The target is the phage tail assembly chaperone protein (TAC) from Bacillota.

Target sequence: MRYTEFKVGDNEYKLRLAANEMVNIEKKIGANILDIFMKEGQIPTMEELLMVLHGSLQKFQHNITLADTYDIYDEYVDDGGTFEDLIEVIIDVFEVSGFFKKEDLEEGKKKLEESQKKKSK

Starting antibody Fv, numbered sequentially along each chain: VH: QVQLVQSGAEVKKPGASVKVSCKAFGYTFTDYDIHWVRQAPGQGLEWVGWIDPESGKTKYAQKFQGRVTMTRDTSISTAYMELSRLRSDDTAVYYCARMPFGDSYGSFDVWGQGTMVTVSS VL: DIQMTQSPSSVSASVGDRVTIACRASQDIYGELNWYQQRPGKAPQLLIYAASTLHSGVPSRFSGSGSGTDFTLTINSLQPEDFATYYCQQFFQSPLTFGGGTKLEIK

All structures and binding outcomes described here are computed predictions, not measurements.

The first candidate carries light Phe92→Arg in CDR-L3, where phenylalanine rests against target Leu66 and Ala67 and its backbone hydrogen-bonds to target Thr65 and Ala67. Prediction places it far below the parent sequence, the best design so far. No reliable binding geometry emerges, perhaps because a long, charged side chain suits this nonpolar helical patch poorly.

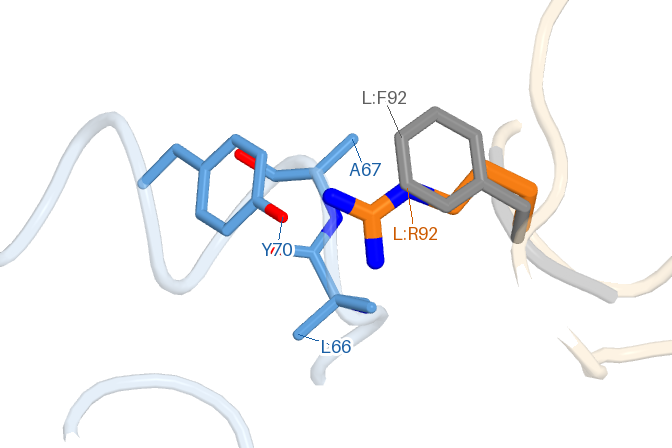
Light Phe92→Arg is overlaid on the parent pose, with the old side chain gray, the new one orange and target Leu66, Ala67 and Tyr70 blue. Throughout, dashed lines are the polar contacts of just the one model drawn; the description keeps to bonds found in a majority of the models.

Heavy Asp52→Leu replaces a CDR-H2 aspartate lying against target His62. In the parent sequence, it shifts predicted binding very unfavorably. The antibody cannot be placed with confidence, which suggests that the target histidine needs a small polar or acidic neighbor.

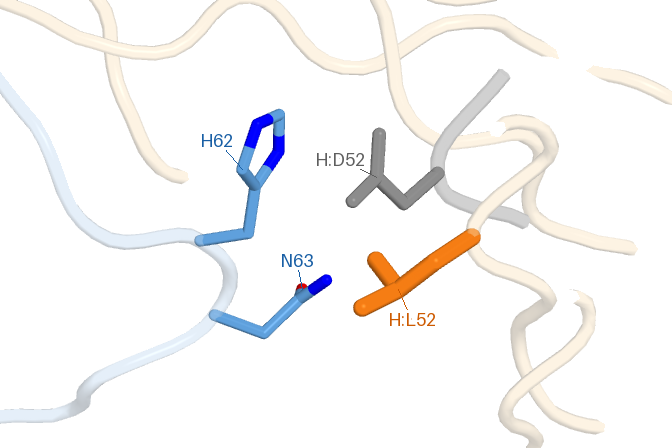
Heavy Asp52→Leu is shown with target His62 and Asn63.

Heavy Asp52→His puts a polar ring at the same contact with target His62. The modelled outcome is a greatly destabilized complex, again with an uncertain pose. Polarity alone seems insufficient, so the aspartate's charge or compactness probably matters.

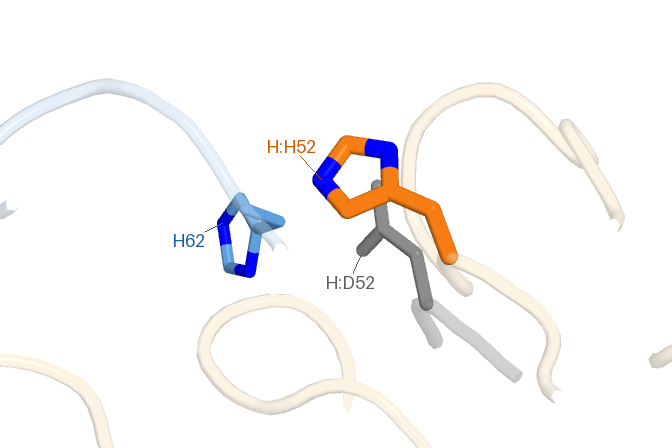
Heavy Asp52→His is shown beside target His62.

Heavy Gly102→Ser adds a side chain where CDR-H3 only grazes target Glu21 and Gln58. Predicted affinity stands about level with that of the parent sequence, which is kept. Serine brushes the same residues and target Lys59, apparently fitting without adding a useful interaction.

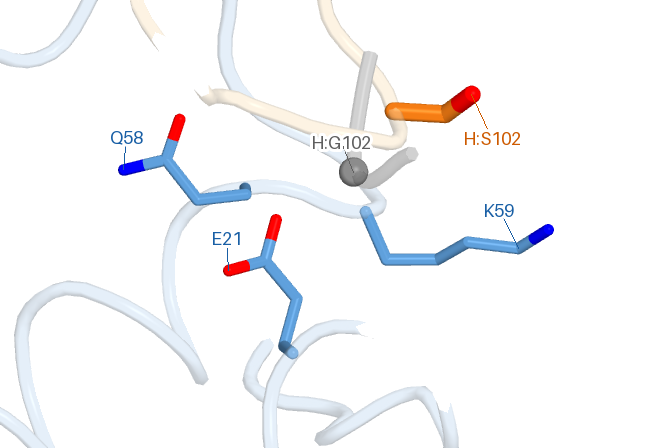
Heavy Gly102→Ser appears with target Glu21, Gln58 and Lys59.

Light Thr53→Val exchanges a CDR-L2 residue that hydrogen-bonds to target Lys27 for a nonpolar one of similar shape. The prediction puts this candidate roughly level with the parent sequence, and threonine stays. Valine makes no lasting target contact, so the hydrogen bond probably contributes little.

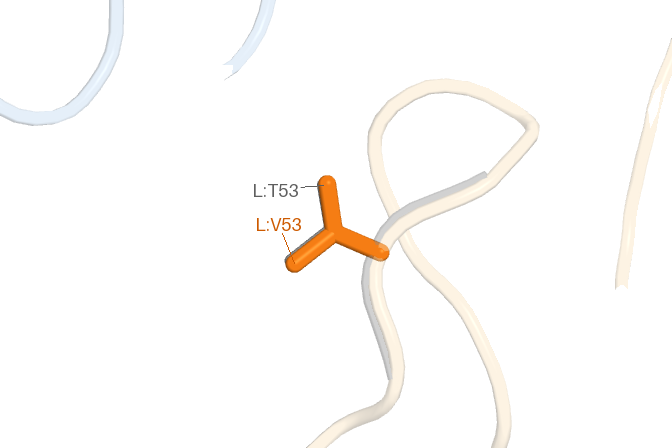
Light Thr53→Val is shown with the parent overlaid on the new pose and no target residue near enough to draw.

Light Ser94→Tyr enlarges a CDR-L3 residue that scarcely reaches target Thr65. The change shifts predicted binding favorably and is carried forward. Tyrosine hydrogen-bonds to the backbone of target Asn63 and lies against that residue and target Thr65. Light Phe91 now meets both as well, and heavy Asp33 settles against target Asn63. The ring plausibly fills space beside this target loop while carrying its hydroxyl within reach of the backbone.

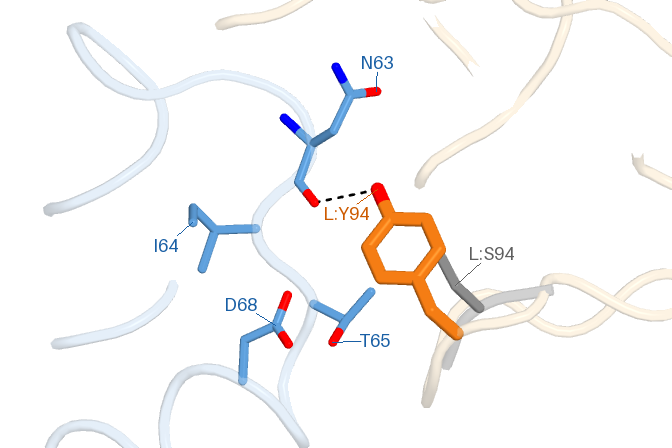
Light Ser94→Tyr is shown with target Asn63, Ile64, Thr65 and Asp68.

Light Phe92→Tyr adds a hydroxyl to the ring covering target Leu66 and Ala67. The complex is predicted to be about as stable as before, and the change is not adopted. Tyrosine keeps the packing and both backbone hydrogen bonds, probably because the ring is preserved. Hydrogen bonds from heavy Gly102 to target Asn20 and from light Tyr30 to target Tyr70 disappear at no evident cost.

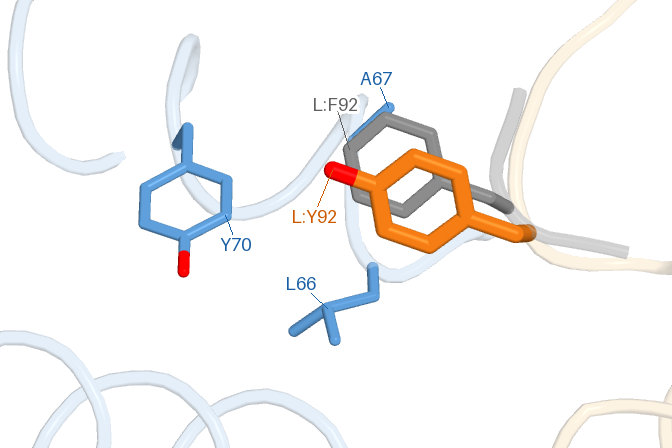
Light Phe92→Tyr appears beside target Leu66, Ala67 and Tyr70.

Light Tyr94→Gln substitutes a flexible amide for the ring that contacts target Asn63 and Thr65. Expected affinity falls below that of the parent sequence, so tyrosine remains. Glutamine touches target Thr65 but gives up target Asn63, and light Phe91 loses its packing against both. Although heavy Tyr105 gains a hydrogen bond to the backbone of target Ile64, this apparently cannot replace what the ring provides.

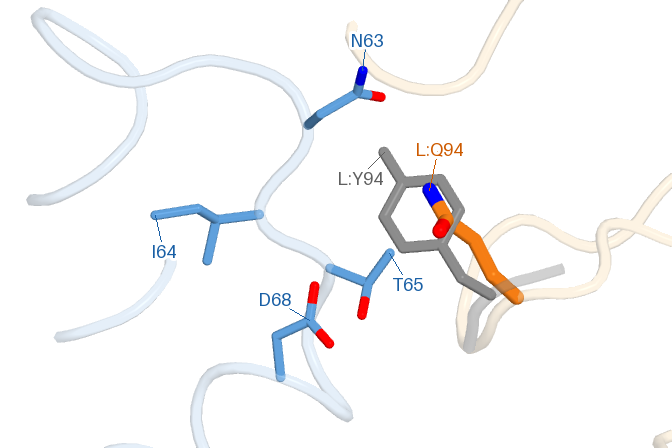
Light Tyr94→Gln is shown with target Asn63, Ile64, Thr65 and Asp68.

Heavy His35→Tyr alters a CDR-H1 residue that hydrogen-bonds to target Asn63. Modelling ranks it about even with the parent sequence, which keeps histidine. Tyrosine only skims target His62 and Asn63, and heavy Asp33 no longer packs against the latter. The histidine's bond seems dispensable, though the contacts do not explain why these losses cost so little.

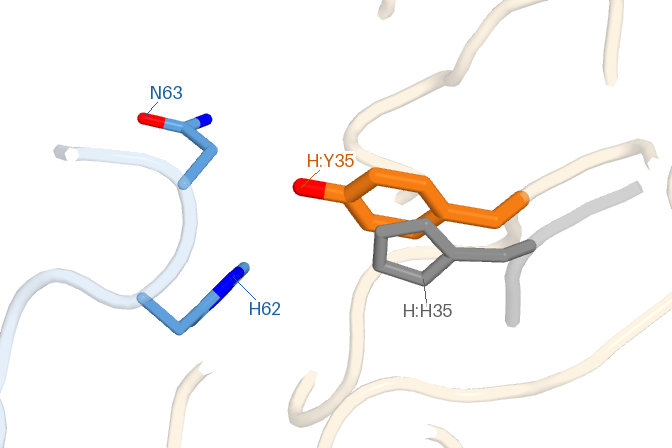
Heavy His35→Tyr appears with target His62 and Asn63.

Light Phe92→Arg is next made alongside light Tyr94, again replacing the ring against target Leu66 and Ala67. In this parent sequence it shifts predicted binding sharply for the worse. No dependable pose is found, suggesting that the nearby tyrosine cannot compensate for arginine here.

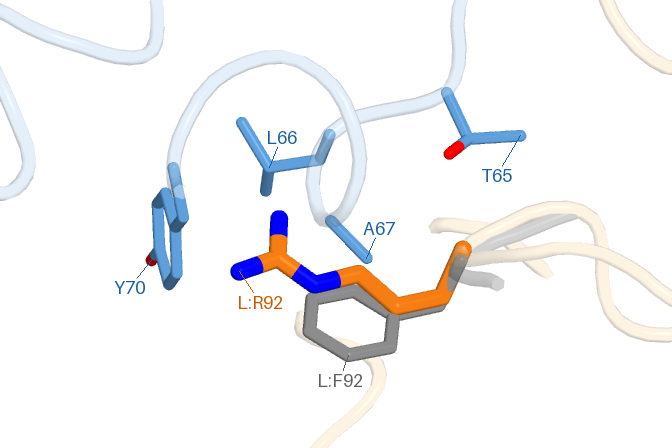
Light Phe92→Arg is overlaid on the parent pose beside target Thr65, Leu66, Ala67 and Tyr70.

Heavy Met99→Arg changes a CDR-H3 residue in marginal contact with target Asn63. The predicted outcome is a far more stable complex, and this candidate becomes the parent sequence. Arginine hydrogen-bonds to target Asn63, probably because its long side chain brings donor groups to a polar site that methionine cannot satisfy. Heavy Phe101 gains packing against target Gln61, and heavy Ser104 against target Gln58, while light Tyr94 loses its packing against target Asn63. Part of the benefit may therefore come from a better seated CDR-H3.

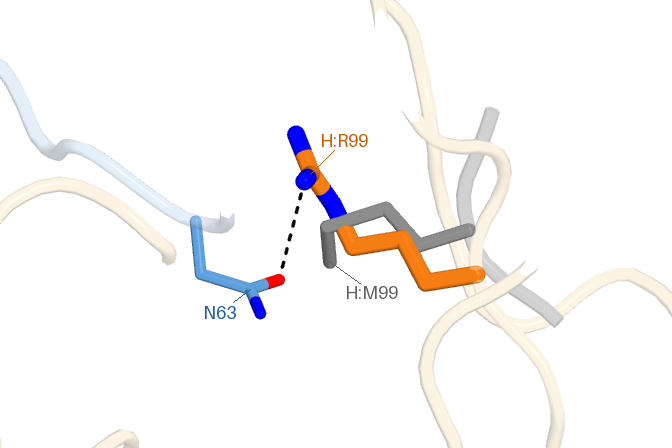
Heavy Met99→Arg is shown beside target Asn63.

Light Phe92→His puts a smaller, more polar ring where phenylalanine meets target Leu66 and Ala67. Computed affinity stands above that of the parent sequence, and the change is retained. Histidine keeps the backbone hydrogen bonds to target Thr65 and Ala67 but packs only against target Leu66. Light Tyr30 trades its hydrogen bond to target Tyr70 for one to target Glu47, and light Glu32 now rests against its salt-bridge partner, target Lys28. The smaller ring may let neighboring CDR-L1 fit more closely.

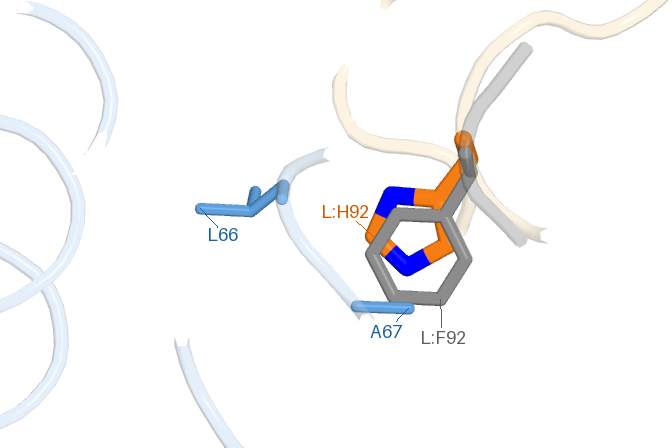
Light Phe92→His appears with target Leu66 and Ala67.

Light His92→Arg replaces that ring on target Leu66 with a flexible cation. Prediction places it far below the parent sequence. Arginine contacts target Leu66 and Ala67 and keeps the backbone bond to the latter, but loses the one to target Thr65. Despite new backbone bonds elsewhere, heavy Asp52 loses its hydrogen bond to target His62, and heavy Phe101 leaves target Lys59 and Phe60. Accommodating arginine may thus disturb the heavy chain's hold on the loop.

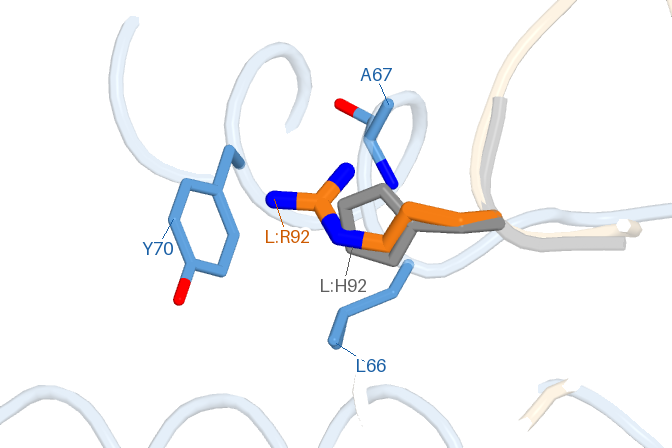
Light His92→Arg is shown with target Leu66, Ala67 and Tyr70.

Heavy Asp33→His changes a CDR-H1 residue that both touches and hydrogen-bonds to target His62 and Asn63. Placed in the parent sequence, it weakens predicted binding severely. No trustworthy pose remains, and a likely reason is that the bulkier ring cannot reproduce the carboxylate's bonds to these adjacent residues.

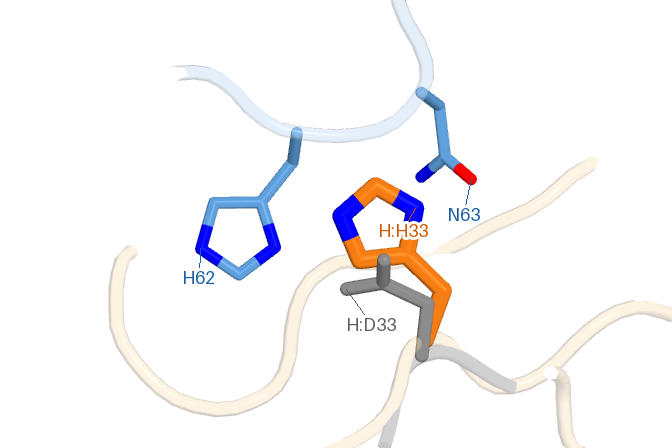
Heavy Asp33→His is overlaid on the parent pose beside target His62 and Asn63.

Heavy Ser104→Lys lengthens a CDR-H3 residue that hydrogen-bonds to target Glu21 and Asn24 and lies against target Gln58. The modelled complex is strongly destabilized. Lysine finds no steady contact despite the nearby glutamate, and heavy Asp52 parts from target His62. The site probably has room only for a short side chain.

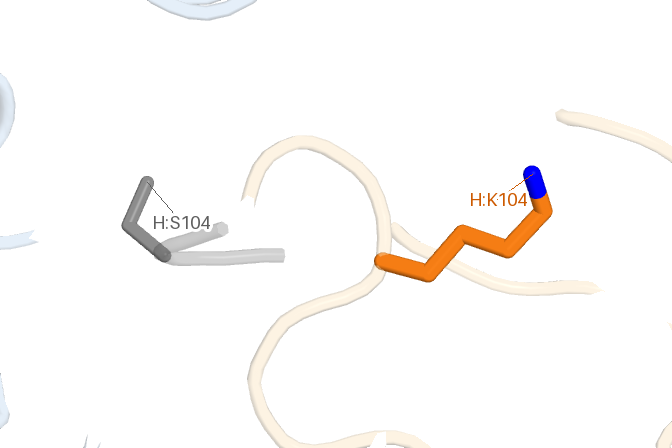
Heavy Ser104→Lys is shown with the parent overlaid on the new pose and no target residue near enough to draw.

Heavy Arg99→Lys keeps the positive charge on a residue that hydrogen-bonds to target Asn63. Predicted affinity stands below that of the parent sequence, so arginine stays. Lysine still makes that bond, but heavy Asp52 and Gly102 lose theirs to target His62 and Asn20, respectively, and heavy Phe101 leaves target Lys59. Arginine's reach and flat guanidinium group may support the surrounding loops in a way that charge alone does not.

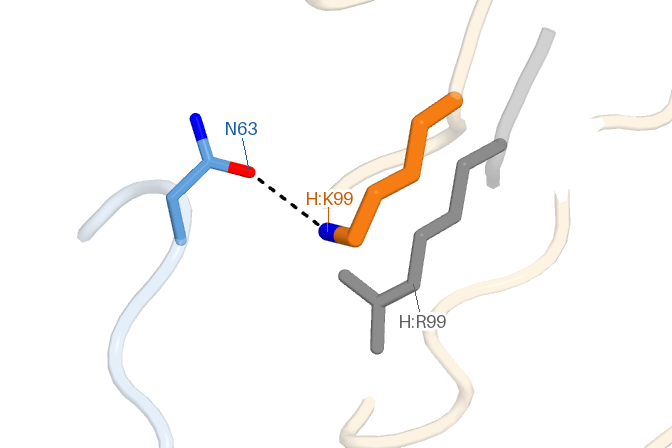
Heavy Arg99→Lys appears beside target Asn63.

The best design of the series combines light Ser94→Tyr, heavy Met99→Arg and light Phe92→His. It is predicted to bind far better than the starting antibody, with a confidently modelled interface.

Final sequence: VH: QVQLVQSGAEVKKPGASVKVSCKAFGYTFTDYDIHWVRQAPGQGLEWVGWIDPESGKTKYAQKFQGRVTMTRDTSISTAYMELSRLRSDDTAVYYCARRPFGDSYGSFDVWGQGTMVTVSS VL: DIQMTQSPSSVSASVGDRVTIACRASQDIYGELNWYQQRPGKAPQLLIYAASTLHSGVPSRFSGSGSGTDFTLTINSLQPEDFATYYCQQFHQYPLTFGGGTKLEIK

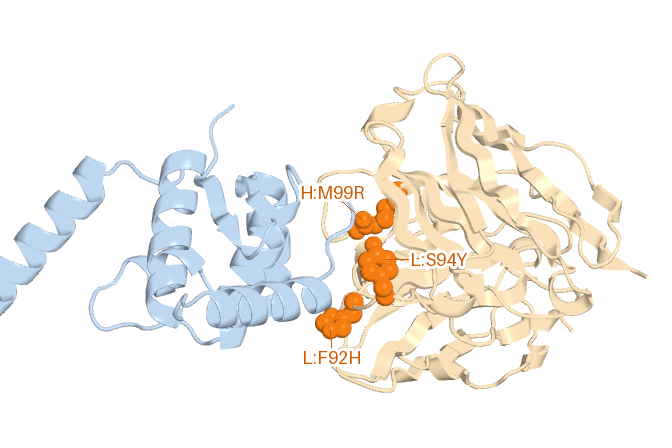
The whole final complex shows the target in pale blue, the antibody in pale orange and the side chains that differ from the start as orange spheres.

The predictions favor a binder that surrounds target His62 and Asn63 with well-fitted hydrogen-bonding groups: aspartates at heavy 33 and 52, arginine at heavy 99 and tyrosine at light 94. In the modelled complex, heavy Phe101 covers the same loop from target Lys59 to His62. On the neighboring helices, the predictions prefer a ring at light 92 against target Leu66, with histidine the best of those tried, and a small serine at heavy 104 to engage target Glu21 and Asn24.

The changes tried at heavy 35, heavy 102 and light 53 make little predicted difference. The predictions argue most strongly against arginine at light 92, lysine at heavy 104 and bulkier replacements for the aspartates at heavy 33 and 52. They also disfavor glutamine at light 94 and lysine at heavy 99, where side-chain shape appears to matter beyond polarity or charge.